User: How can a small helical binder grip an esterase surface that mixes oily side chains, which favor burial, with charged and polar groups that need partners once water is displaced? The target is an esterase from Cyanobacteriota.

Target sequence: MNYIYLHGFASGTQSRKAQYLTDRFAEIGINLITPDLNLGDFSTITLSKQLTFLQDNYGNQPCYVMGSSLGGLLATLWAIVHPGIERLVLLAPAFRFSECLQQTIGEQEIEEWKTKGTRNFYHYGFGYEIPLLYEFFLDATRHDEKKLERELPILIIHGKSDDVVLPERSREFAQERPYVDLRLVESDHSLSNIHEYIWQETQKFWQLAKQ

Starting binder: SRSDADREEKRRRLEEQLDYAVRHGDYGQLFFIMMEAAVGDVDEEMRRRIREARAAIDARRAAEAEPAQ

Here is the predicted structure of the unmutated complex.
């Protein structure tokens, strides 16, 4: 069984959340796998390239997967093509990502991104601006997490005060999916005030709370 | 420590990017900064500054959109 954490956009394996979880899993003898979704070339990333990377490296083994924000969307998309994913824990998953990005930045900025081919984005994990290809946006429009039709245990933890990814996106996904356990909590998009709750509930949900 | 110095430098650079986004009304940069802050390594004070920056951009755009009459 592989235990995998998928980080969010412009993050990395050294983030506070990834390190916290890595340390807590290590306390119970579990090696949490934290793939670097920057793929060694942030400028050219797409959700499709990230899915190919995950499938090539982990697609032949059973997995429990946790994902945060855009990593939560990615975990959901990966579950469509990898039946060996047996359980998902999604932290403020960025459902409907391309629609929300377009609504946020507007049609003019999307057209400029397309025309110029790149748009500069600040990469917090690296600490500087990096050009990102328009193909990132275009590829994101080709994915639909609602195509996850197989039933598997899914836990979603989403902050009630999340104004980056509205909790209604998780409520919409959970609609007509009785196998989804949606938990709306007193937090924002960061979920930074509830790291211990996330850890404890993940242990229960992944059935790790044994001697 | 070296790890603390790295986090402080990244925090300082993020503040510069946040100030730039506010000065130019750049929601796209702010959106990705907000996504990064949720999954990145930022503290509670930086999250507060990000929310304030969003409010400042909202206010600026509302003022610019007001009719002349």

Reply: It has to match both shape and chemistry. The starting binder sets its second helix against the target's Phe9, Phe97, Leu101 and Val164, with its first and third helices making contacts nearby. Every structure here is computed, and every verdict on binding is a prediction from the modelled interface, not a measurement.

User: What happens to binding when the binder carries D43Y/R54S?

Reply: It probably deteriorates. The binder's Asp43, in a loop, has no lasting contact, while Arg54 in helix 3 hydrogen-bonds to the backbone of the target's Asp163. Serine may be too short for that bond, but the variant cannot be placed reliably, and either replacement could be responsible.

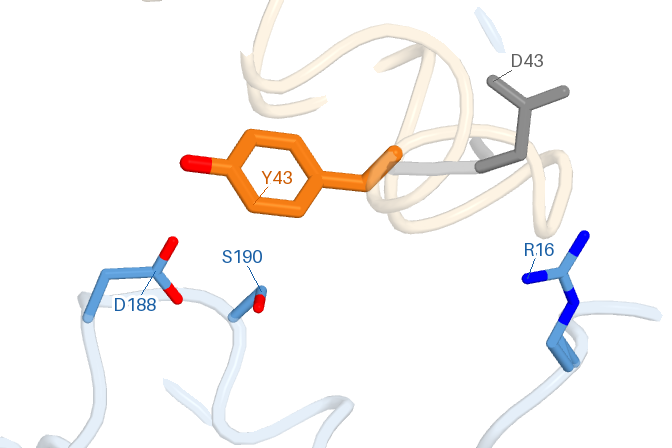
D43Y laid onto the earlier pose near the target's Arg16, Asp188 and Ser190, with the old side chain gray, the new one orange and target residues blue. These views use one predicted model apiece and draw its polar contacts as dashes; the text goes by what most predictions agree on, which may be fewer bonds.

User: How would you describe the impact of R7K/Q17R?

Reply: Negative, most likely. In helix 1, Arg7 sits near the target's like-charged Arg16, and Gln17 rests against the target's Tyr122 and Glu129. Lysine keeps the possible repulsion, and arginine at 17 adds bulk and charge. With no dependable pose, the cause stays open.

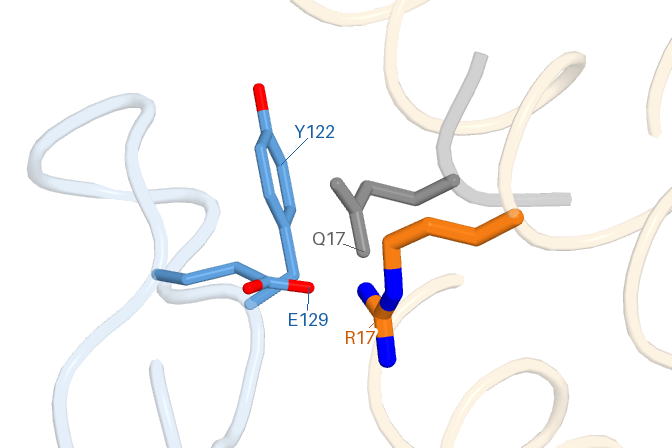
Q17R with the target's Tyr122 and Glu129.

User: Does the M35F variant bind more or less avidly than the working design?

Reply: Less avidly, by prediction. Met35 in helix 2 lies against the target's Phe97 and Val164. Phenylalanine is also hydrophobic, yet the variant finds no convincing placement, which suggests that its broad ring fits this space poorly.

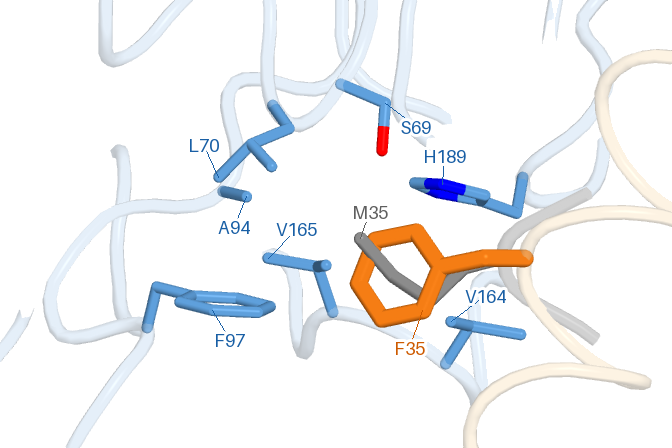
M35F among target residues including Phe97, Val164 and His189.

User: How would binding shift with F32W/A38V?

Reply: It would likely weaken. In helix 2, Phe32 nestles among the target's Phe9, Phe97, Leu101 and Phe121, and Ala38 meets the target's His189 and Ser190. Both replacements add volume, so crowding is plausible at either, though the variant's pose is uncertain.

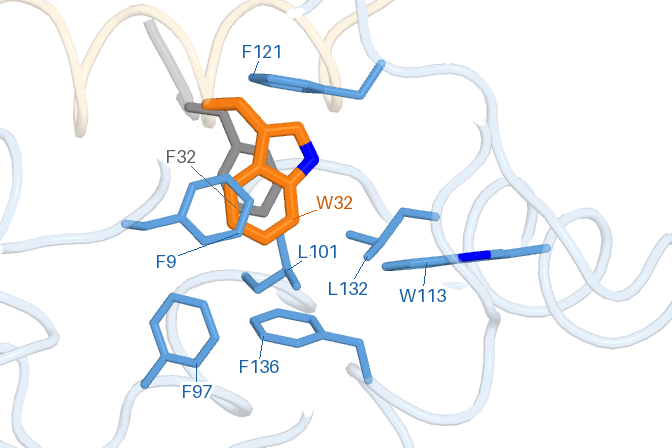
F32W with target residues including Phe9, Phe97, Leu101 and Phe121.

User: What does F32N/V42S do to binding?

Reply: Binding probably suffers. The binder's Phe32 fills that oily pocket, and its loop residue Val42 leans on the target's Tyr124. Both become polar, which could cost hydrophobic burial, but no trustworthy pose shows which matters more.

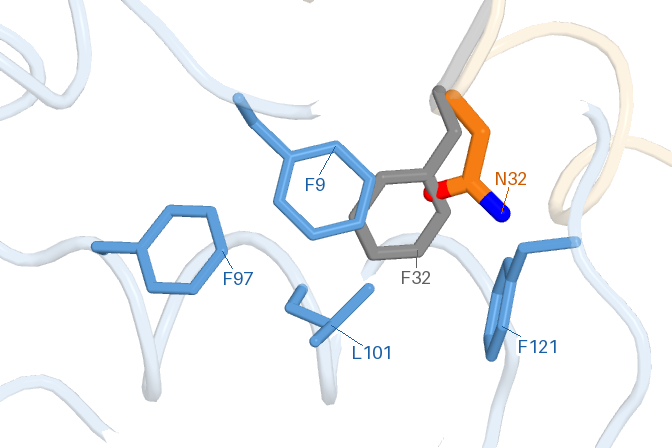
F32N laid onto the earlier pose beside the target's Phe9, Phe97, Leu101 and Phe121.

User: What is the impact of F31R/D41Y?

Reply: Most likely negative. Phe31 in helix 2 covers the target's Phe97, Leu101 and Thr104, while the backbone of loop residue Asp41 bonds to the target's Tyr124. A charge may be unwelcome on that largely nonpolar patch, although the placement is unresolved and the tyrosine could also contribute.

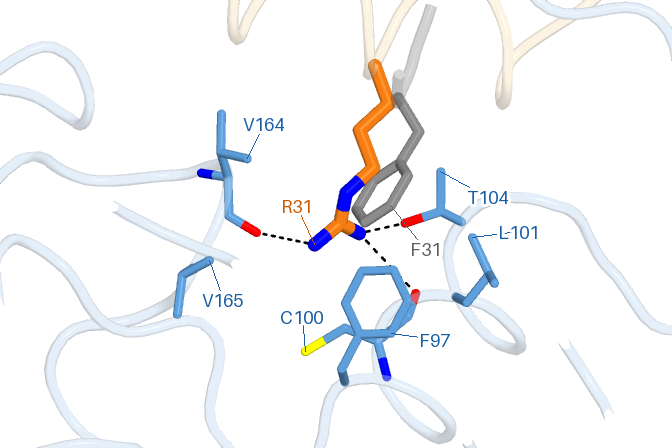
F31R with target residues including Phe97, Leu101 and Thr104.

User: Does E36Q bind more or less avidly?

Reply: More avidly, the prediction says. Glu36 in helix 2 touches the target's Ala10 and Tyr124. Glutamine keeps both, reaches the target's His123 and hydrogen-bonds to the backbone of Tyr122 and Tyr124. A neutral amide can donate as well as accept hydrogen bonds and is cheaper to bury than a carboxylate, which may explain the gain. E36Q enters the working design.

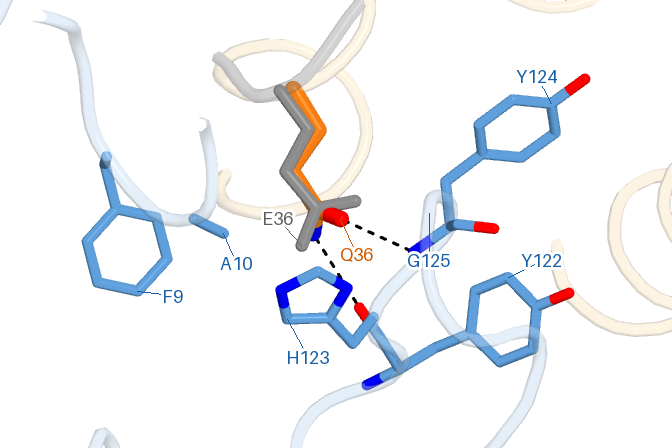
E36Q with target residues including Ala10, Tyr122, His123 and Tyr124.

User: How would binding shift with F32D?

Reply: It would likely weaken sharply. The binder's Phe32 now contacts the target's Phe9, Leu101, Phe121 and Phe136, and with aspartate there no reliable complex emerges. This replacement comes alone, and the likely cost is trading an oily ring for a charge in a hydrophobic pocket.

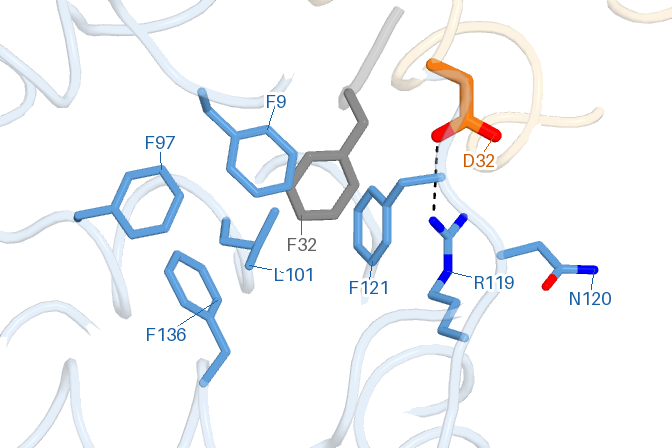
F32D with target residues including Phe9, Leu101, Phe121 and Phe136.

User: What happens with Q17L?

Reply: Binding probably stays level. Glutamine and leucine both rest on the target's Tyr122, so this helix 1 contact seems not to need the amide. The working design keeps Gln17.

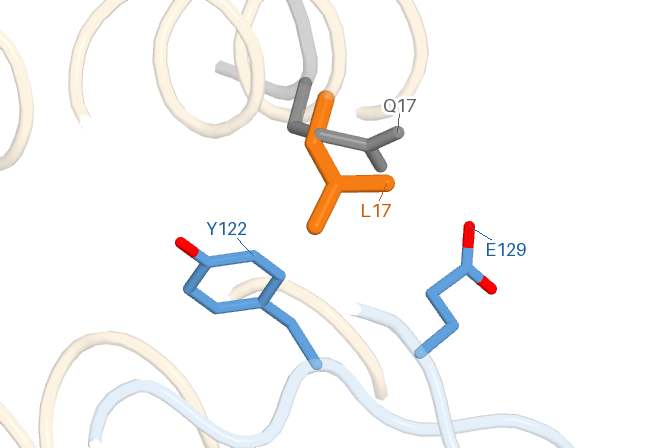
Q17L beside the target's Tyr122 and Glu129.

User: How would you describe the effect of V39N?

Reply: Positive, most likely. Val39 in helix 2 simply presses against the target's Ser11. Asparagine keeps that contact, adds a hydrogen bond to the serine and also meets the target's Tyr124. Giving a hydroxyl a polar partner plausibly accounts for the gain, and V39N is carried forward.

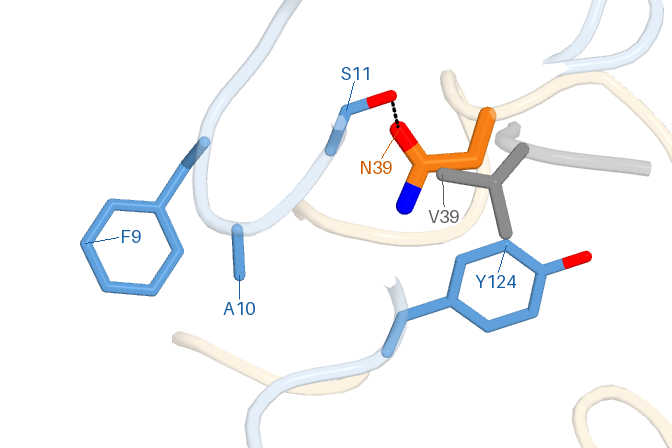
V39N with the target's Phe9, Ala10, Ser11 and Tyr124.

User: Is Y27A a more or less avid binder than the working design?

Reply: About equally avid, as modelled. Tyr27 in helix 2 only grazes the target's Thr104, Ile105 and Glu109, and alanine still brushes the first two. The ring appears to add little in this setting, and the working design is unchanged.

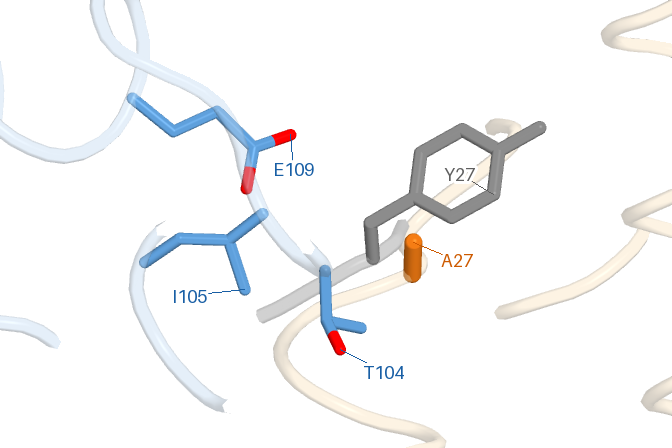
Y27A near the target's Thr104, Ile105 and Glu109.

User: How would binding shift with F32M/R51Q?

Reply: It would probably not shift. Methionine at 32 keeps the target's Phe9, Phe97, Leu101 and Phe121, while losing Trp113 and Phe136. In helix 3, arginine and glutamine at 51 both merely skim the target's Asp163. A flexible nonpolar chain seems an adequate substitute for the ring, but neither replacement is kept.

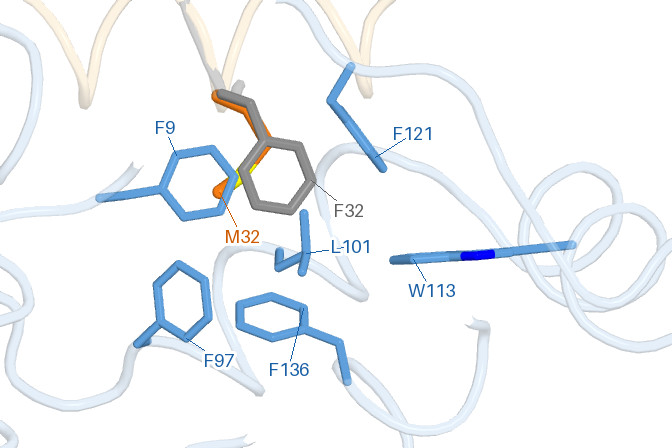
F32M with target residues including Phe9, Trp113, Phe121 and Phe136.

User: What happens when the binder carries R61L/E64R?

Reply: Binding probably improves. In helix 3, Arg61 hardly reaches the target's Gln103, and Glu64 has no stable partner. Leucine now lies against Gln103, and the new arginine hydrogen-bonds to its backbone, as a long donor side chain can. Either could supply the gain, and both join the working design.

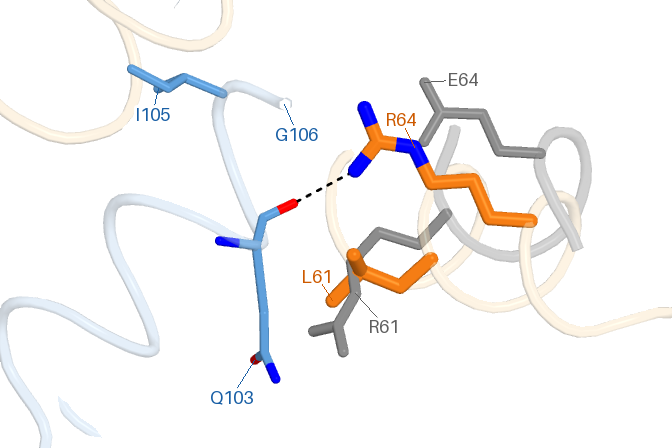
R61L/E64R with the target's Gln103, Ile105 and Gly106.

User: What is the impact of M35V/A37W?

Reply: Strongly negative, most likely. In helix 2, Met35 contacts the target's Phe97 and Val164, while Ala37 just brushes the target's Val164 and Ser190. Short, branched valine may fit badly, or tryptophan may lack room. The variant has no credible pose to settle it.

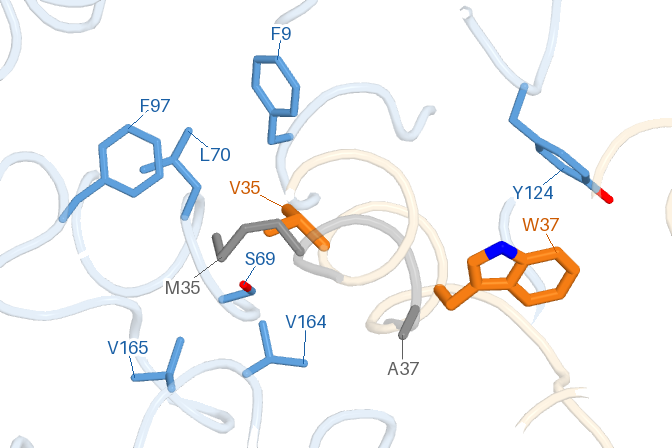
M35V/A37W with target residues including Phe97, Tyr124 and Val164.

User: Does D41N/R60Q bind more or less avidly?

Reply: Much less avidly, by prediction. The binder's Asp41 now forms a salt bridge with the target's Arg16, and Arg60 in helix 3 bonds to the backbone of the target's Thr104 and Ile105. Asparagine gives up the salt bridge, though it bonds to the Arg16 backbone and meets the target's Ser15 and Tyr124. Glutamine at 60 holds no steady contact. Losing either charged anchor, or both, could explain the drop.

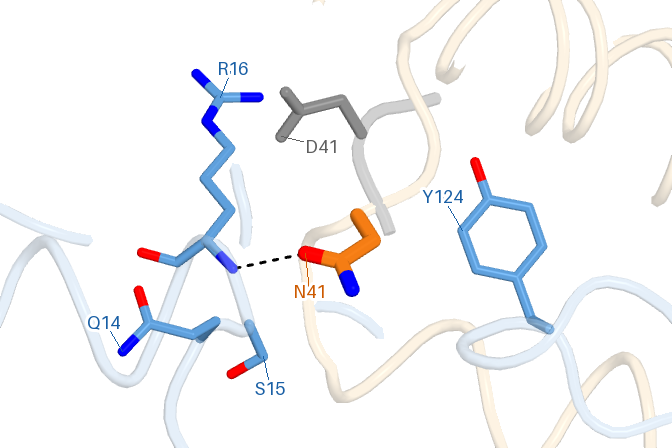
D41N, with the old binder laid onto the new pose, near the target's Ser15, Arg16 and Tyr124.

User: How would binding shift with R7F/M35H?

Reply: It would probably strengthen. Arg7 in helix 1 has no lasting contact at this stage, whereas phenylalanine lies across the target's Ser15, Arg16 and Gln19. An aromatic face can suit an arginine neighbor better than another positive charge does. Histidine, with a smaller ring than phenylalanine, keeps Met35's contacts with the target's Phe97 and Val164. The binder's Ser3 also gains a hydrogen bond to the target's Gln19. The credit cannot be divided, and both replacements are carried forward.

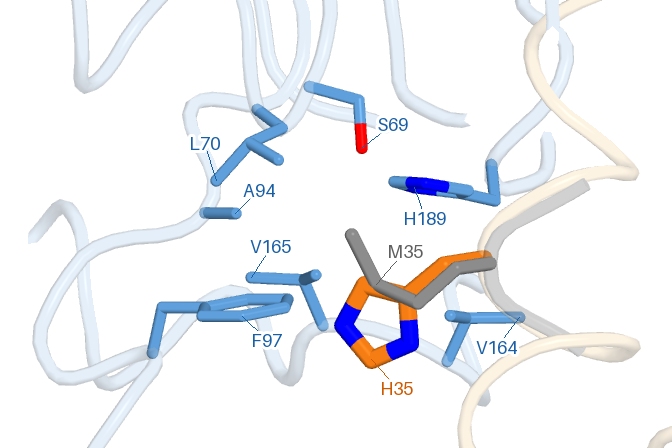
M35H among target residues including Phe97, Val164 and His189.

User: What happens with Y27A in this working design?

Reply: Binding probably deteriorates, although the same replacement was neutral earlier. The binder's Tyr27 only skims the target's Thr104, and alanine actually sits against it, so the contacts do not explain the loss. Tyr27 stays.

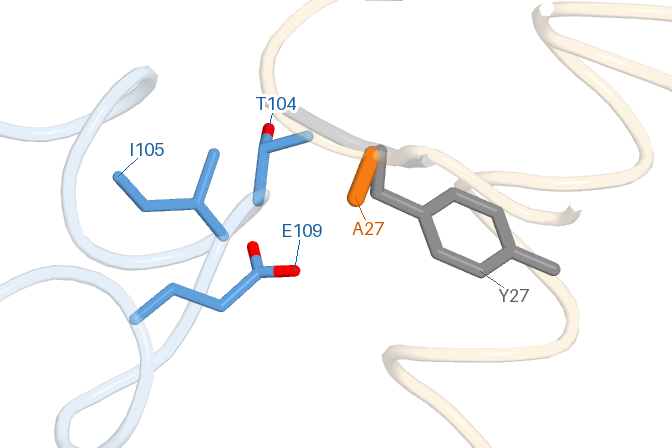
Y27A beside the target's Thr104, Ile105 and Glu109.

User: How would you describe the impact of F32V/A38E?

Reply: Negligible, most likely. Valine at 32 retains only the target's Phe9 and Phe121. Glutamate at 38 keeps alanine's backbone bond to the target's Lys17 and adds a salt bridge to it. It also hydrogen-bonds to the target's Ser68 and Gly8 backbone and touches Ser69 and His189. These gains may offset the thinner packing, but neither replacement is tested alone, and neither is kept.

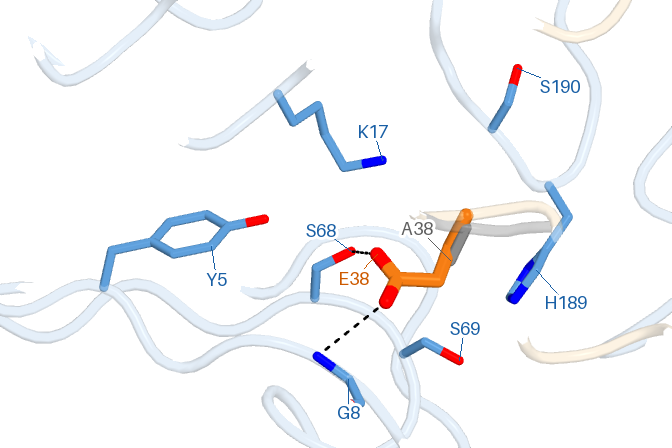
A38E with target residues including Gly8, Lys17, Ser68 and His189.

User: Which design comes out best, and what does this target want from a binder?

Reply: The best combines R7F/M35H/E36Q/V39N/R61L/E64R. It is predicted to bind far better than the start, with a confidently modelled interface.

Final binder: SRSDADFEEKRRRLEEQLDYAVRHGDYGQLFFIMHQAANGDVDEEMRRRIREARAAIDARLAARAEPAQ

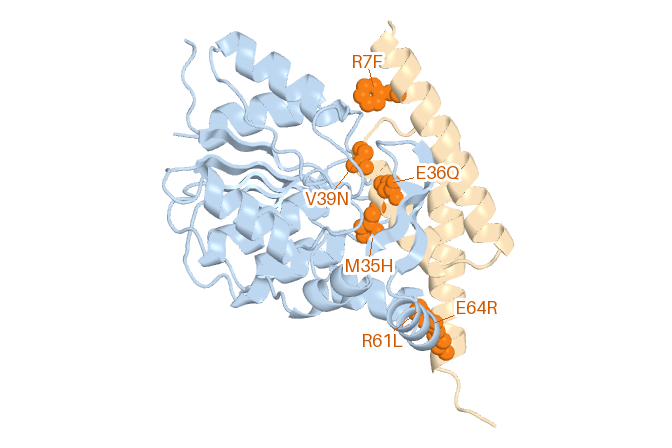
The final complex, with the target pale blue, the binder pale orange and side chains that differ from the start as orange spheres.

The predictions favor a nonpolar center on helix 2, with the binder's Phe31 over the target's Phe97 and Leu101 and its Phe32 in the adjoining aromatic pocket. Methionine or valine at 32 is tolerated in the pairs tried. Position 35 accepts methionine or histidine against the target's Phe97 and Val164. Beside this center, the best-supported gains come from neutral amides: Gln36 for the backbone of the target's Tyr122 and Tyr124, and Asn39 for its Ser11.

At the edges, on evidence from paired replacements, the predictions favor Phe7 and Asp41 by the target's Arg16, Arg54 at the backbone of its Asp163, and Arg60, Leu61 and Arg64 along its Gln103 and Thr104.

They argue against aspartate at 32, phenylalanine at 35 and removing the Tyr27 ring from the final design. Less certainly, they disfavor arginine at 31, asparagine or tryptophan at 32, bulk at 37, and neutralizing Asp41 and Arg60 together.